A binder at this site on the DUF2815 domain-containing protein faces a mixed chemical problem. Aromatic side chains lie among charged and polar groups on strands and loops, and covering the rings risks stripping water from their neighbours without supplying new hydrogen-bond partners. The effects described here, structures and outcomes alike, come from structure prediction and may not reflect real binding.

Target sequence: MKIKLKDVRLAFPQLFEAKSVNGGAEAFSASFIMGPNHPSIAEVNAAIEQVAKDKWGAKSADILKGLRAQDRVCLHNGDTKTQYEGFEGNFFVSTSSKIRPLVADKDGSALSPSDGKPYSGCYVYATIELWAQDNSFGKRVNAEVKTVQFFRDGDAFTGGSRPADPDDIEDLTAGADAGALA

Starting nanobody: QVQLVESGGGLVQAGGSLRLSCAASGFTDIILEEGWYRQAPGKEREFVAAIDVFGGTTYYADSVKGRFTISRDNAKNTVYLQMNSLKPEDTAVYYCAVNVLTGRGRPSSEVYWGQGTQVTVSS

Predicted complex (target, then binder):
């Protein structure tokens, strides 16, 4: 199920180059931060519920209660990430993709790494696709990033965007090194 | 060539500790989660612990919370299960598992399993 997040704050973008994580394939990724009163939170929650209902039917409400308690949905409480700027007191959506997302400027024109945007801490519109996982590993509601469109400037995240060791970032997170240089 | 290489199993007395390792390599799909399951004789395979690659969140079965810790060594692309305060009930074959993102048009996922390592906790 596709939805649009509007005027959300971008964190940890790996949008132009993919990066290998845990011996897996290279991936694109991003997190989208929303203040507690942001209208997109209700839209994400409605999409989670719809995807879960489509997958698990009448049991979906009980299953989701368990998944939310275990943090196994794509919408997370930012108070679990207080070591990073912008997360405390907020919610965020975590996303990944095998395919490079479409990255555009406010006017819809394509962006490249040399344009310096979108950057960690700026505000974007994003299209994400939610999907329900149900396999022997377990149940989960995931999000794939499809498009990211620059909307407006914000205070850049610099000190909180990287672990203490740059080599650890290459092993821990998906995406290319372009985001790691920021 | 997808490979999951488990190590660190063995025999230990109740109250003892073991550290299991799982090295993942050769995957052509994105790893979403990596973790541990176990199966005792005559029982169904059960979840033990996992780590979410992109969120960094760790998960534990209620039966192991506070005793087991999952962690990752980024330099070695290896996930560990530190098992403390072991009980005879922890005796099982422990399987490394990797949940990968698949699908060519719509997102989907698949699970890959290691061959397992025996953990035996004597009373």
């Amino acid at each position: 199920m596709k939805i649009k997040l509007k005027d959300v704050r971008l964190a940890f973008p790996q949008l132009f180059e993919a990066k290998s994580v845990n011996g897996g394939a290279e991936a694109f990724s991003a997190s989208f931060i929303m203040g507690p009163n942001h209208p997109s939170i209700a839209e994400v929650n409605a999409a989670i519920e719809q995807v879960a209902k489509d997958k698990w039917g009448a049991k979906s409400a009980d299953i989701l209660k368990g998944l939310r308690a275990q943090d196994r949905v794509c919408l997370h409480n930012g108070d679990t990430k207080t070591q990073y700027e912008g997360f405390e007191g907020n919610f965020f959506v975590s996303t990944s993709s095998k395919i490079r997302p479409l990255v555009a400027d406010k006017d819809g024109s394509a962006l490249s790494p040399s344009d310096g945007k979108p950057y960690s801490g700026c505000y974007v519109y994003a299209t994400i696709e939610l999907w329900a996982q149900d396999n022997s590993f377990g149940k989960r509601v995931n999000a794939e990033v499809k498009t990211v469109q620059f909307f407006r400037d914000g205070d850049a995240f610099t000190g909180g965007s990287r672990p203490a060791d740059p080599d650890d970032i290459e092993d821990l997170t998906a995406g290319a090194d372009a985001g790691a240089l920021a | 060539q997808v490979q999951l290489v488990e190590s660190g199993g063995g025999l230990v007395q109740a109250g003892g500790s073991l550290r299991l390792s799982c090295a993942a390599s050769g995957f052509t799909d994105i790893i979403l989660e990596e973790g541990w399951y176990r199966q005792a004789p005559g029982k169904e395979r059960e979840f033990v612990a996992a780590i979410d690659v992109f969120g960094g969140t760790t998960y534990y079965a209620d039966s192991v919370k506070g005793r087991f810790t999952i962690s990752r060594d980024n330099a070695k692309n290896t996930v560990y299960l530190q098992m403390n305060s072991l009980k005879p009930e922890d005796t099982a074959v422990y399987y490394c598992a990797v949940n990968v993102l698949t699908g060519r048009g719509r997102p989907s996922s698949e699970v890959y399993w290691g061959q397992g390592t025996q953990v035996t906790v004597s009373s």

Numbering runs sequentially along each chain, without an antibody scheme. Mutations are always in the binder, and each variant is built on the incumbent, the best design so far.

## Variant 1: L32T/E33W

In CDR1, L32 packs against target W131. E33 forms salt bridges with target R72 and R140, hydrogen-bonds to Q133 and touches F137. Once L32T/E33W is introduced, the predicted interaction weakens sharply. No reliable pose emerges. Removing the acid from between two arginines is a plausible cause, but the mutations are not tested separately.

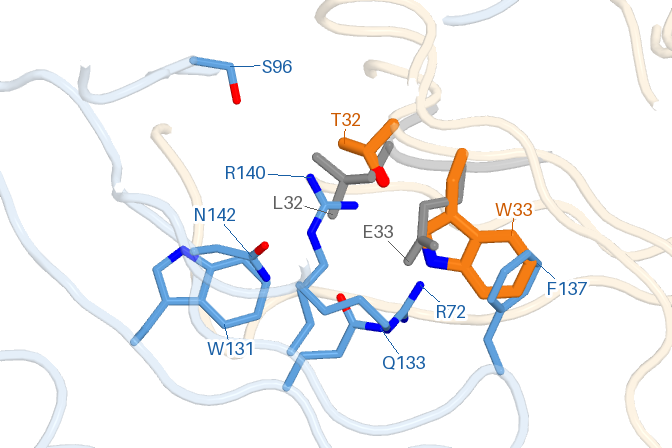
L32T/E33W laid onto the earlier pose near target R72, W131 and R140, with old side chains gray, new ones orange and target residues blue. Each close-up shows one of several predicted models, with close polar atoms joined by dashes; the discussion ignores those that don't recur across predictions.

## Variant 2: N99L

N99, in CDR3, hydrogen-bonds to target Q133 and N135 while resting against F137. Were the binder to take on N99L, the expected result would be a large loss of binding. The complex cannot be modelled with confidence. Leucine is close to asparagine in size but cannot hydrogen-bond, so the amide probably matters.

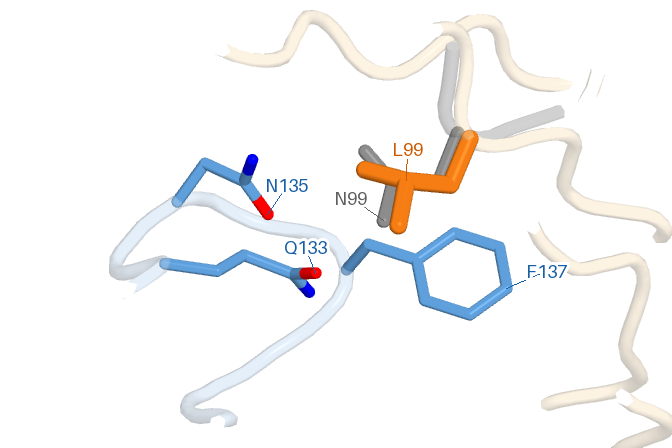
N99L beside target Q133, N135 and F137.

## Variant 3: V111N

V111, late in CDR3, packs against target N135 and F137. The computed verdict on V111N is strongly detrimental. Its placement is uncertain, but a polar amide is likely a poor substitute for a nonpolar surface against the phenyl ring.

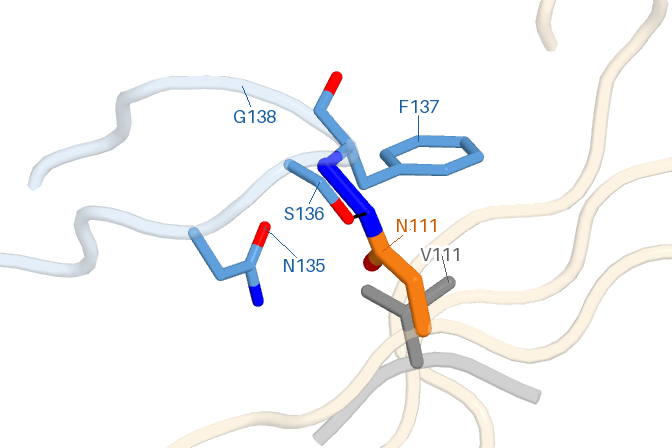
V111N beside target N135, S136 and F137.

## Variant 4: N99E

N99E puts an acid in place of the amide that bonds to target Q133 and N135. Set against the incumbent, its predicted binding is far inferior. No dependable pose results. Glutamate is longer, cannot donate a hydrogen bond and may bury a charge beside target F137, so polarity alone seems insufficient.

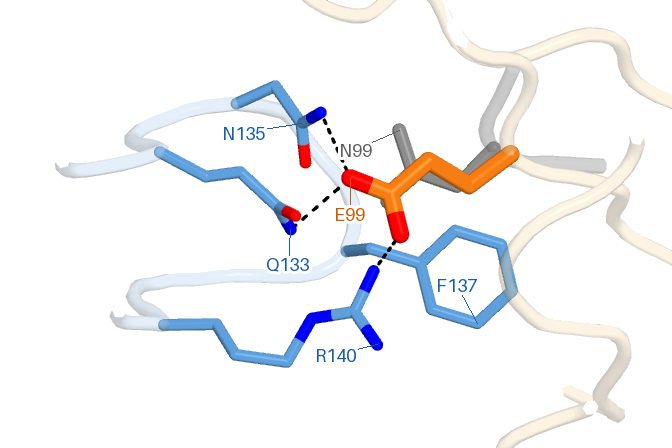
N99E near target Q133, N135, F137 and R140.

## Variant 5: I31V

I31, in CDR1, leans on target loop residues N22 and G24. Once I31V is introduced, the modelled interaction weakens. Valine keeps no consistent contact with the target, suggesting that isoleucine's extra carbon is needed to reach the loop.

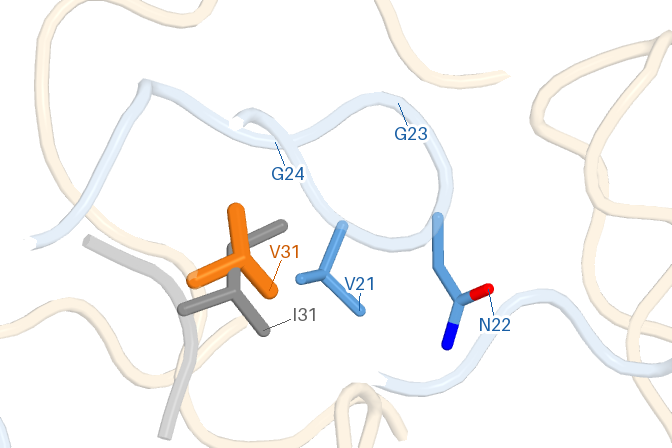
I31V beside the target loop from V21 to G24.

## Variant 6: V98L/V111Y

In CDR3, V98 only grazes target F137, while V111 packs against it and N135. With V98L/V111Y, the binder would be expected to lose much of its binding. The prediction settles on no trustworthy arrangement. Both replacements are larger and may crowd this loop, though either could be responsible.

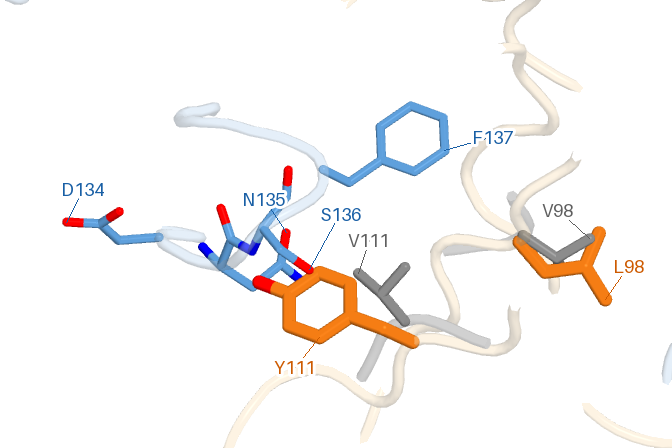
V98L/V111Y laid onto the earlier pose near target N135 and F137.

## Variant 7: L32Y

L32Y places an aromatic ring where leucine meets target W131. The predicted effect is inconsequential. Tyrosine keeps that contact and adds packing and a hydrogen bond with target Q133. Binder I31 and R72 gain hydrogen bonds to the target's V21–N22 stretch, while binder Y37 loses one to the S136 backbone. These changes may offset one another, and L32 stays.

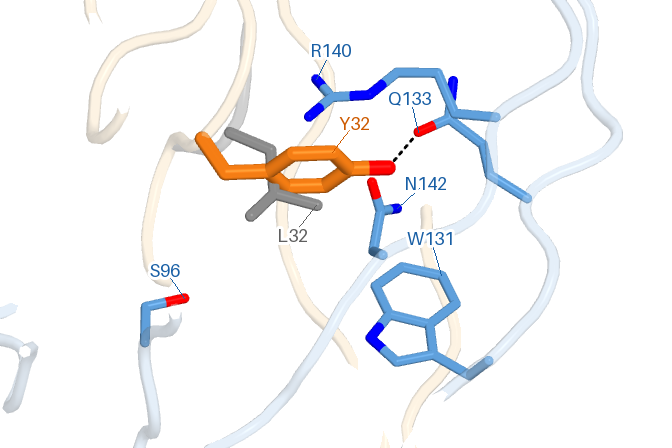
L32Y beside target W131 and Q133.

## Variant 8: I30L/F54I

I30 in CDR1 touches target A27 and K98, and F54 in CDR2 covers target A27, S29 and S96. Against the incumbent, I30L/F54I is predicted to bind less well. The pose shifts, L30 retains only target A27, and I54 moves to V21. Despite some gains elsewhere, binder L32 also leaves target W131. Altered side-chain shapes probably fit this surface less closely, though the blame cannot be divided.

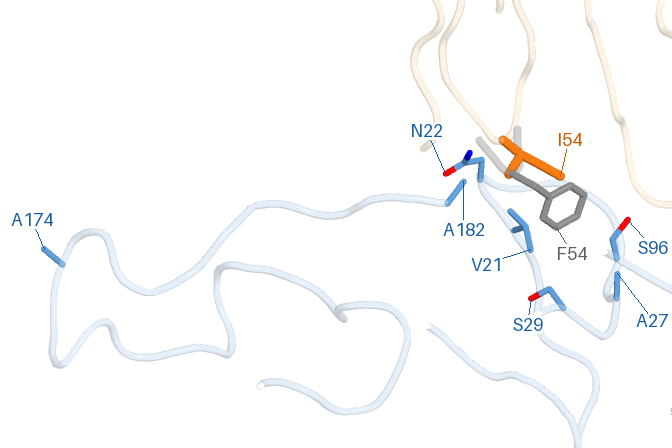
F54I near target V21, A27, S29 and S96.

## Variant 9: N99Y

N99Y sets a phenol where asparagine links target Q133 and N135. Once it is introduced, the computed interaction weakens greatly. There is no credible pose to inspect. Together with leucine and glutamate, this suggests that the position needs a compact group able to both donate and accept hydrogen bonds.

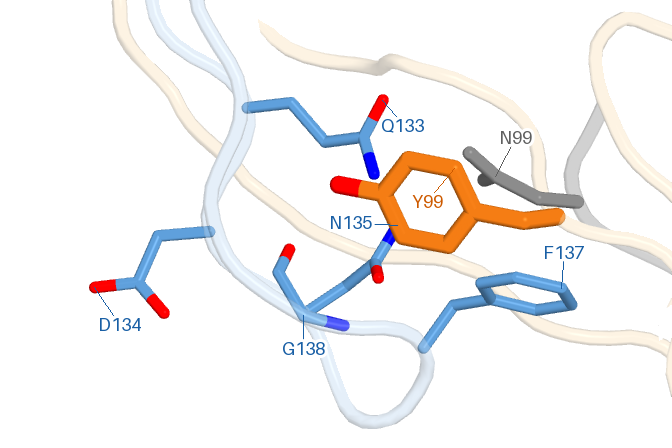
N99Y laid onto the earlier pose near target Q133, N135 and F137.

## Variant 10: L101Q

L101, in CDR3, packs against target K98 and W131. Were the binder to adopt L101Q, predicted binding would improve. Glutamine keeps the W131 contact and hydrogen-bonds to target E144, so it probably suits this boundary between ring and charge. As the pose adjusts, binder T28 bonds to target K98 and binder Y59 to the Q70 backbone. This variant becomes the incumbent.

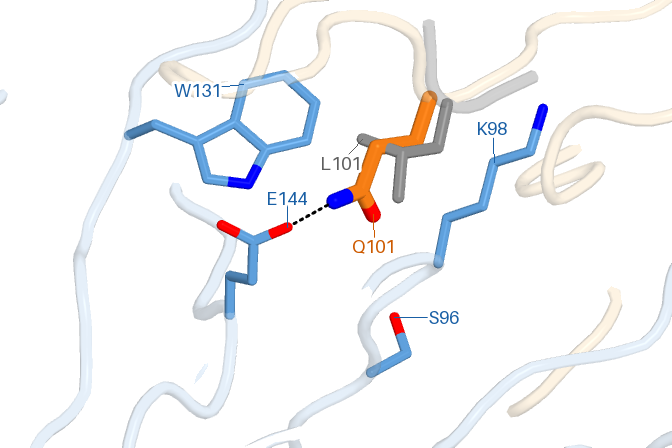
L101Q among target S96, K98, W131 and E144.

## Variant 11: S109R

S109, in CDR3, touches target W131 and hydrogen-bonds to N135. The modelled verdict on S109R is detrimental. Arginine finds no lasting partner, and the shifted binder loses its Y59 bond to target Q70 and its P107 contact with target E129. The long side chain likely cannot reproduce serine's close-range bond.

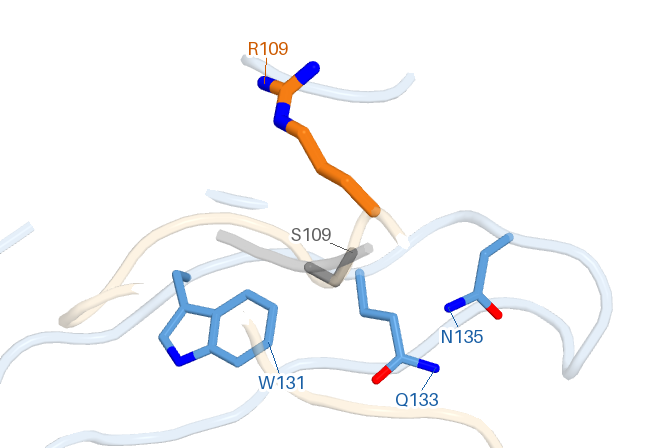
S109R near target W131, Q133 and N135.

## Variant 12: I30L/S109D

I30 now packs against target A27, S97 and K98, while S109 meets W131 and N135. Compared with the incumbent, I30L/S109D has inferior predicted binding. In a shifted pose, D109 keeps serine's contacts and adds target Q133, but L30 trades its partners for S96. Both variants containing I30L fare worse, which casts suspicion on leucine without isolating it.

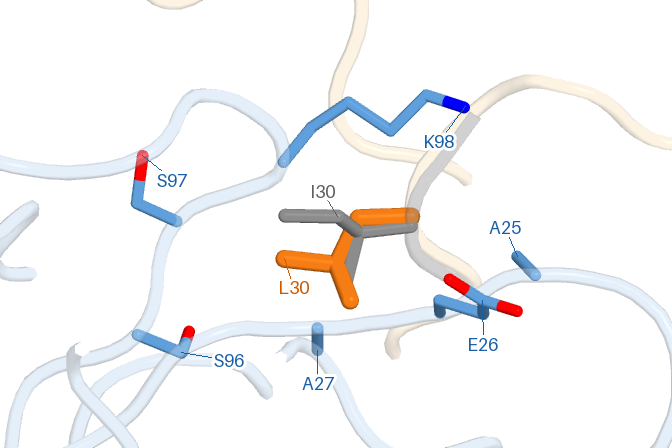
I30L near target A27, S96, S97 and K98.

## Variant 13: T57N/S108T

T57 in CDR2 by now only brushes target D71, as S108 in CDR3 does W131. Once T57N/S108T is introduced, the predicted interaction strengthens. The pose shifts and N57 hydrogen-bonds to target D71, while T108 remains peripheral. The amide's reach is a plausible explanation, though neither mutation is tested alone. Both are carried forward.

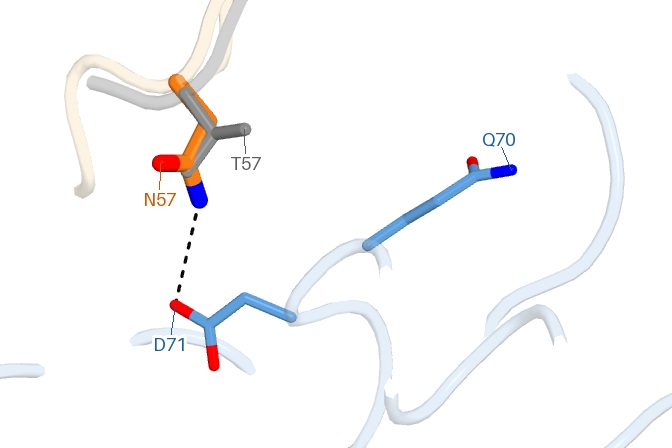
T57N beside target Q70 and D71.

## Variant 14: G35T

G35, at the end of CDR1, makes only glancing contact with target F137. Were it replaced as G35T, the expected loss of binding would be large. No convincing pose is found. Glycine may leave room for the ring, or threonine may disturb the nanobody's own packing.

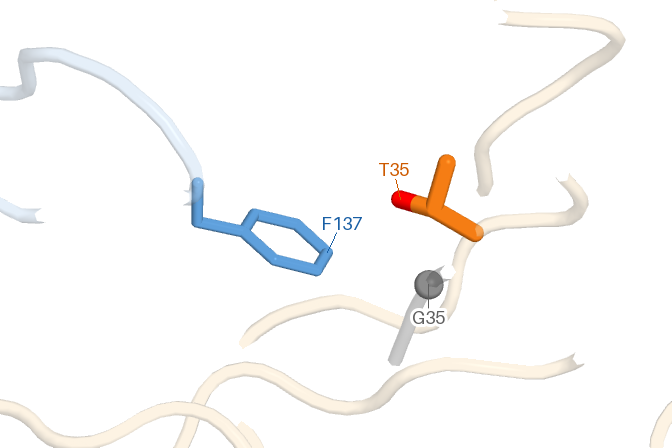
G35T beside target F137.

## Variant 15: D52E

D52, in CDR2, forms a salt bridge with target R140. D52E comes out as detrimental to predicted binding. Glutamate keeps the bridge and adds packing against R140, so the contacts do not explain the loss. The extra flexibility may carry a cost.

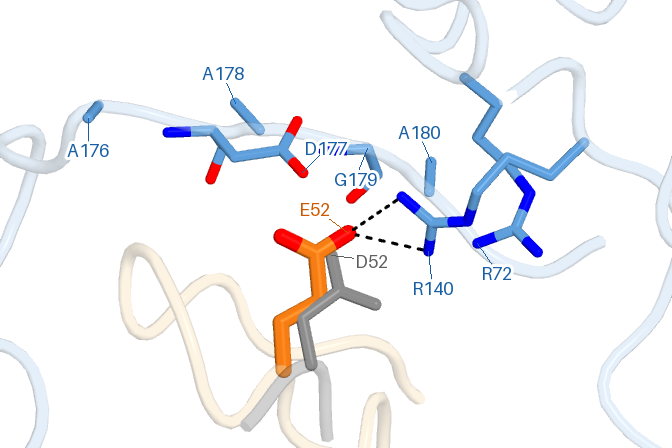
D52E near target R72 and R140.

## Variant 16: V53I/V111I

V53 in CDR2 now packs on target N22 and bonds to it through the backbone, while V111 meets target N135 and F137. Set against the incumbent, V53I/V111I is inferior in modelled binding. I111 adds target S136, but I53 loses its grip on N22 and binder F54 leaves target V21. Disruption at that loop may outweigh the gain, although the mutations remain confounded.

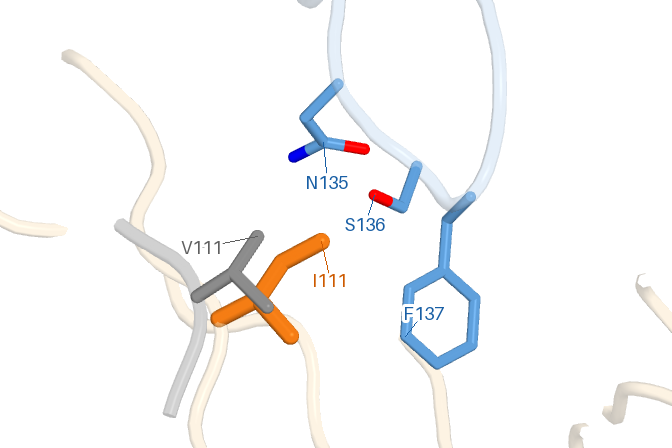
V111I beside target N135, S136 and F137.

## Variant 17: R106T

R106, in CDR3, scarcely reaches target E129. Once R106T is introduced, the computed interaction strengthens. The pose shifts and threonine hydrogen-bonds to E129. A short, well-placed hydroxyl apparently serves better than an opposite charge that forms no salt bridge. R106T joins the incumbent.

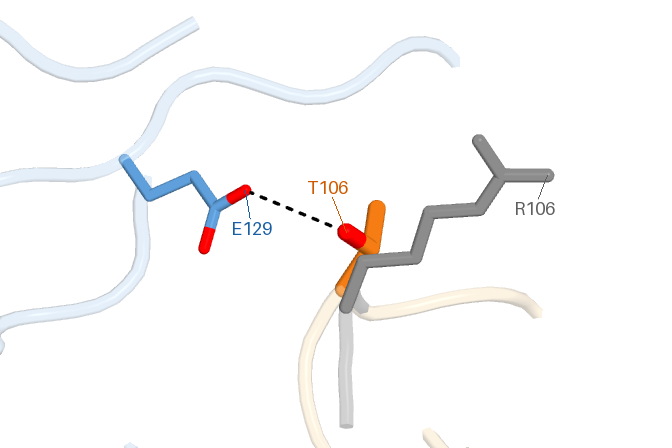
R106T beside target E129.

## Variant 18: G55E/S109T

G55, in CDR2, bonds to target K81 through its backbone, and S109 still meets target W131 and N135. With G55E/S109T, the binder would be expected to bind better. In the adjusted pose, E55 forms a salt bridge with target K81, hydrogen-bonds to S94 and packs against H76 and F92. T109 preserves serine's contacts and adds target Q133. Either or both may contribute, and both are kept.

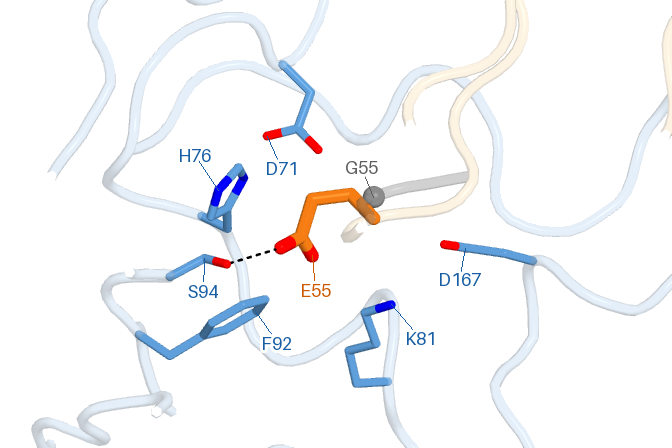
G55E among target H76, K81, F92 and S94.

## The resulting design

The best design overall carries G55E/T57N/L101Q/R106T/S108T/S109T. Its predicted binding is far better than the starting nanobody's, and its interface is modelled with confidence.

Final sequence: QVQLVESGGGLVQAGGSLRLSCAASGFTDIILEEGWYRQAPGKEREFVAAIDVFEGNTYYADSVKGRFTISRDNAKNTVYLQMNSLKPEDTAVYYCAVNVQTGRGTPTTEVYWGQGTQVTVSS

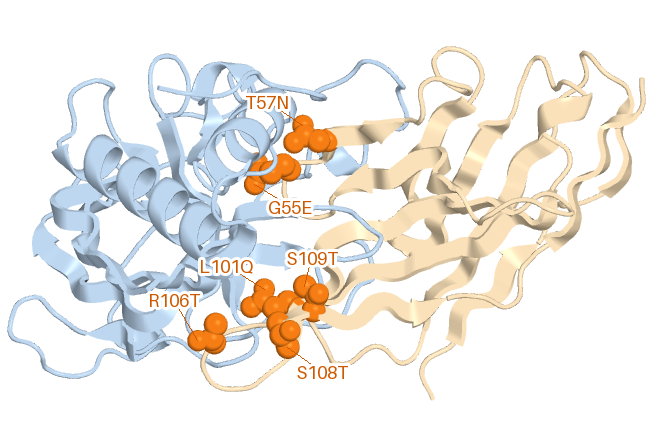
The final complex, with the target pale blue, the binder pale orange and side chains that differ from the start as orange spheres.

## What this target wants

The predictions favor a close fit around target F137, with glycine at binder position 35, a compact nonpolar valine at 111, and asparagine at 99 bonding to target Q133 and N135. Target W131 is covered by binder L32, Q101, P107 and T109. Position 32 also tolerates tyrosine, while 109 appears to suit a short hydroxyl side chain.

The modelled interface meets the target's basic residues with acids: binder D29 with K98, E33 with R72 and R140, D52 with R140, and E55 with K81. Near the target's acids it favors neutral hydrogen-bond donors, namely binder Q101 for E144 and N57 for D71. Threonine is favored at 106, although its bond to target E129 is not evident in the final complex.

The predictions argue against replacing binder N99, adding a side chain at 35, shortening I31, lengthening D52, or placing asparagine at 111 or arginine at 109. Binder I30, V53 and F54 are also best kept, though that evidence comes only from paired mutations.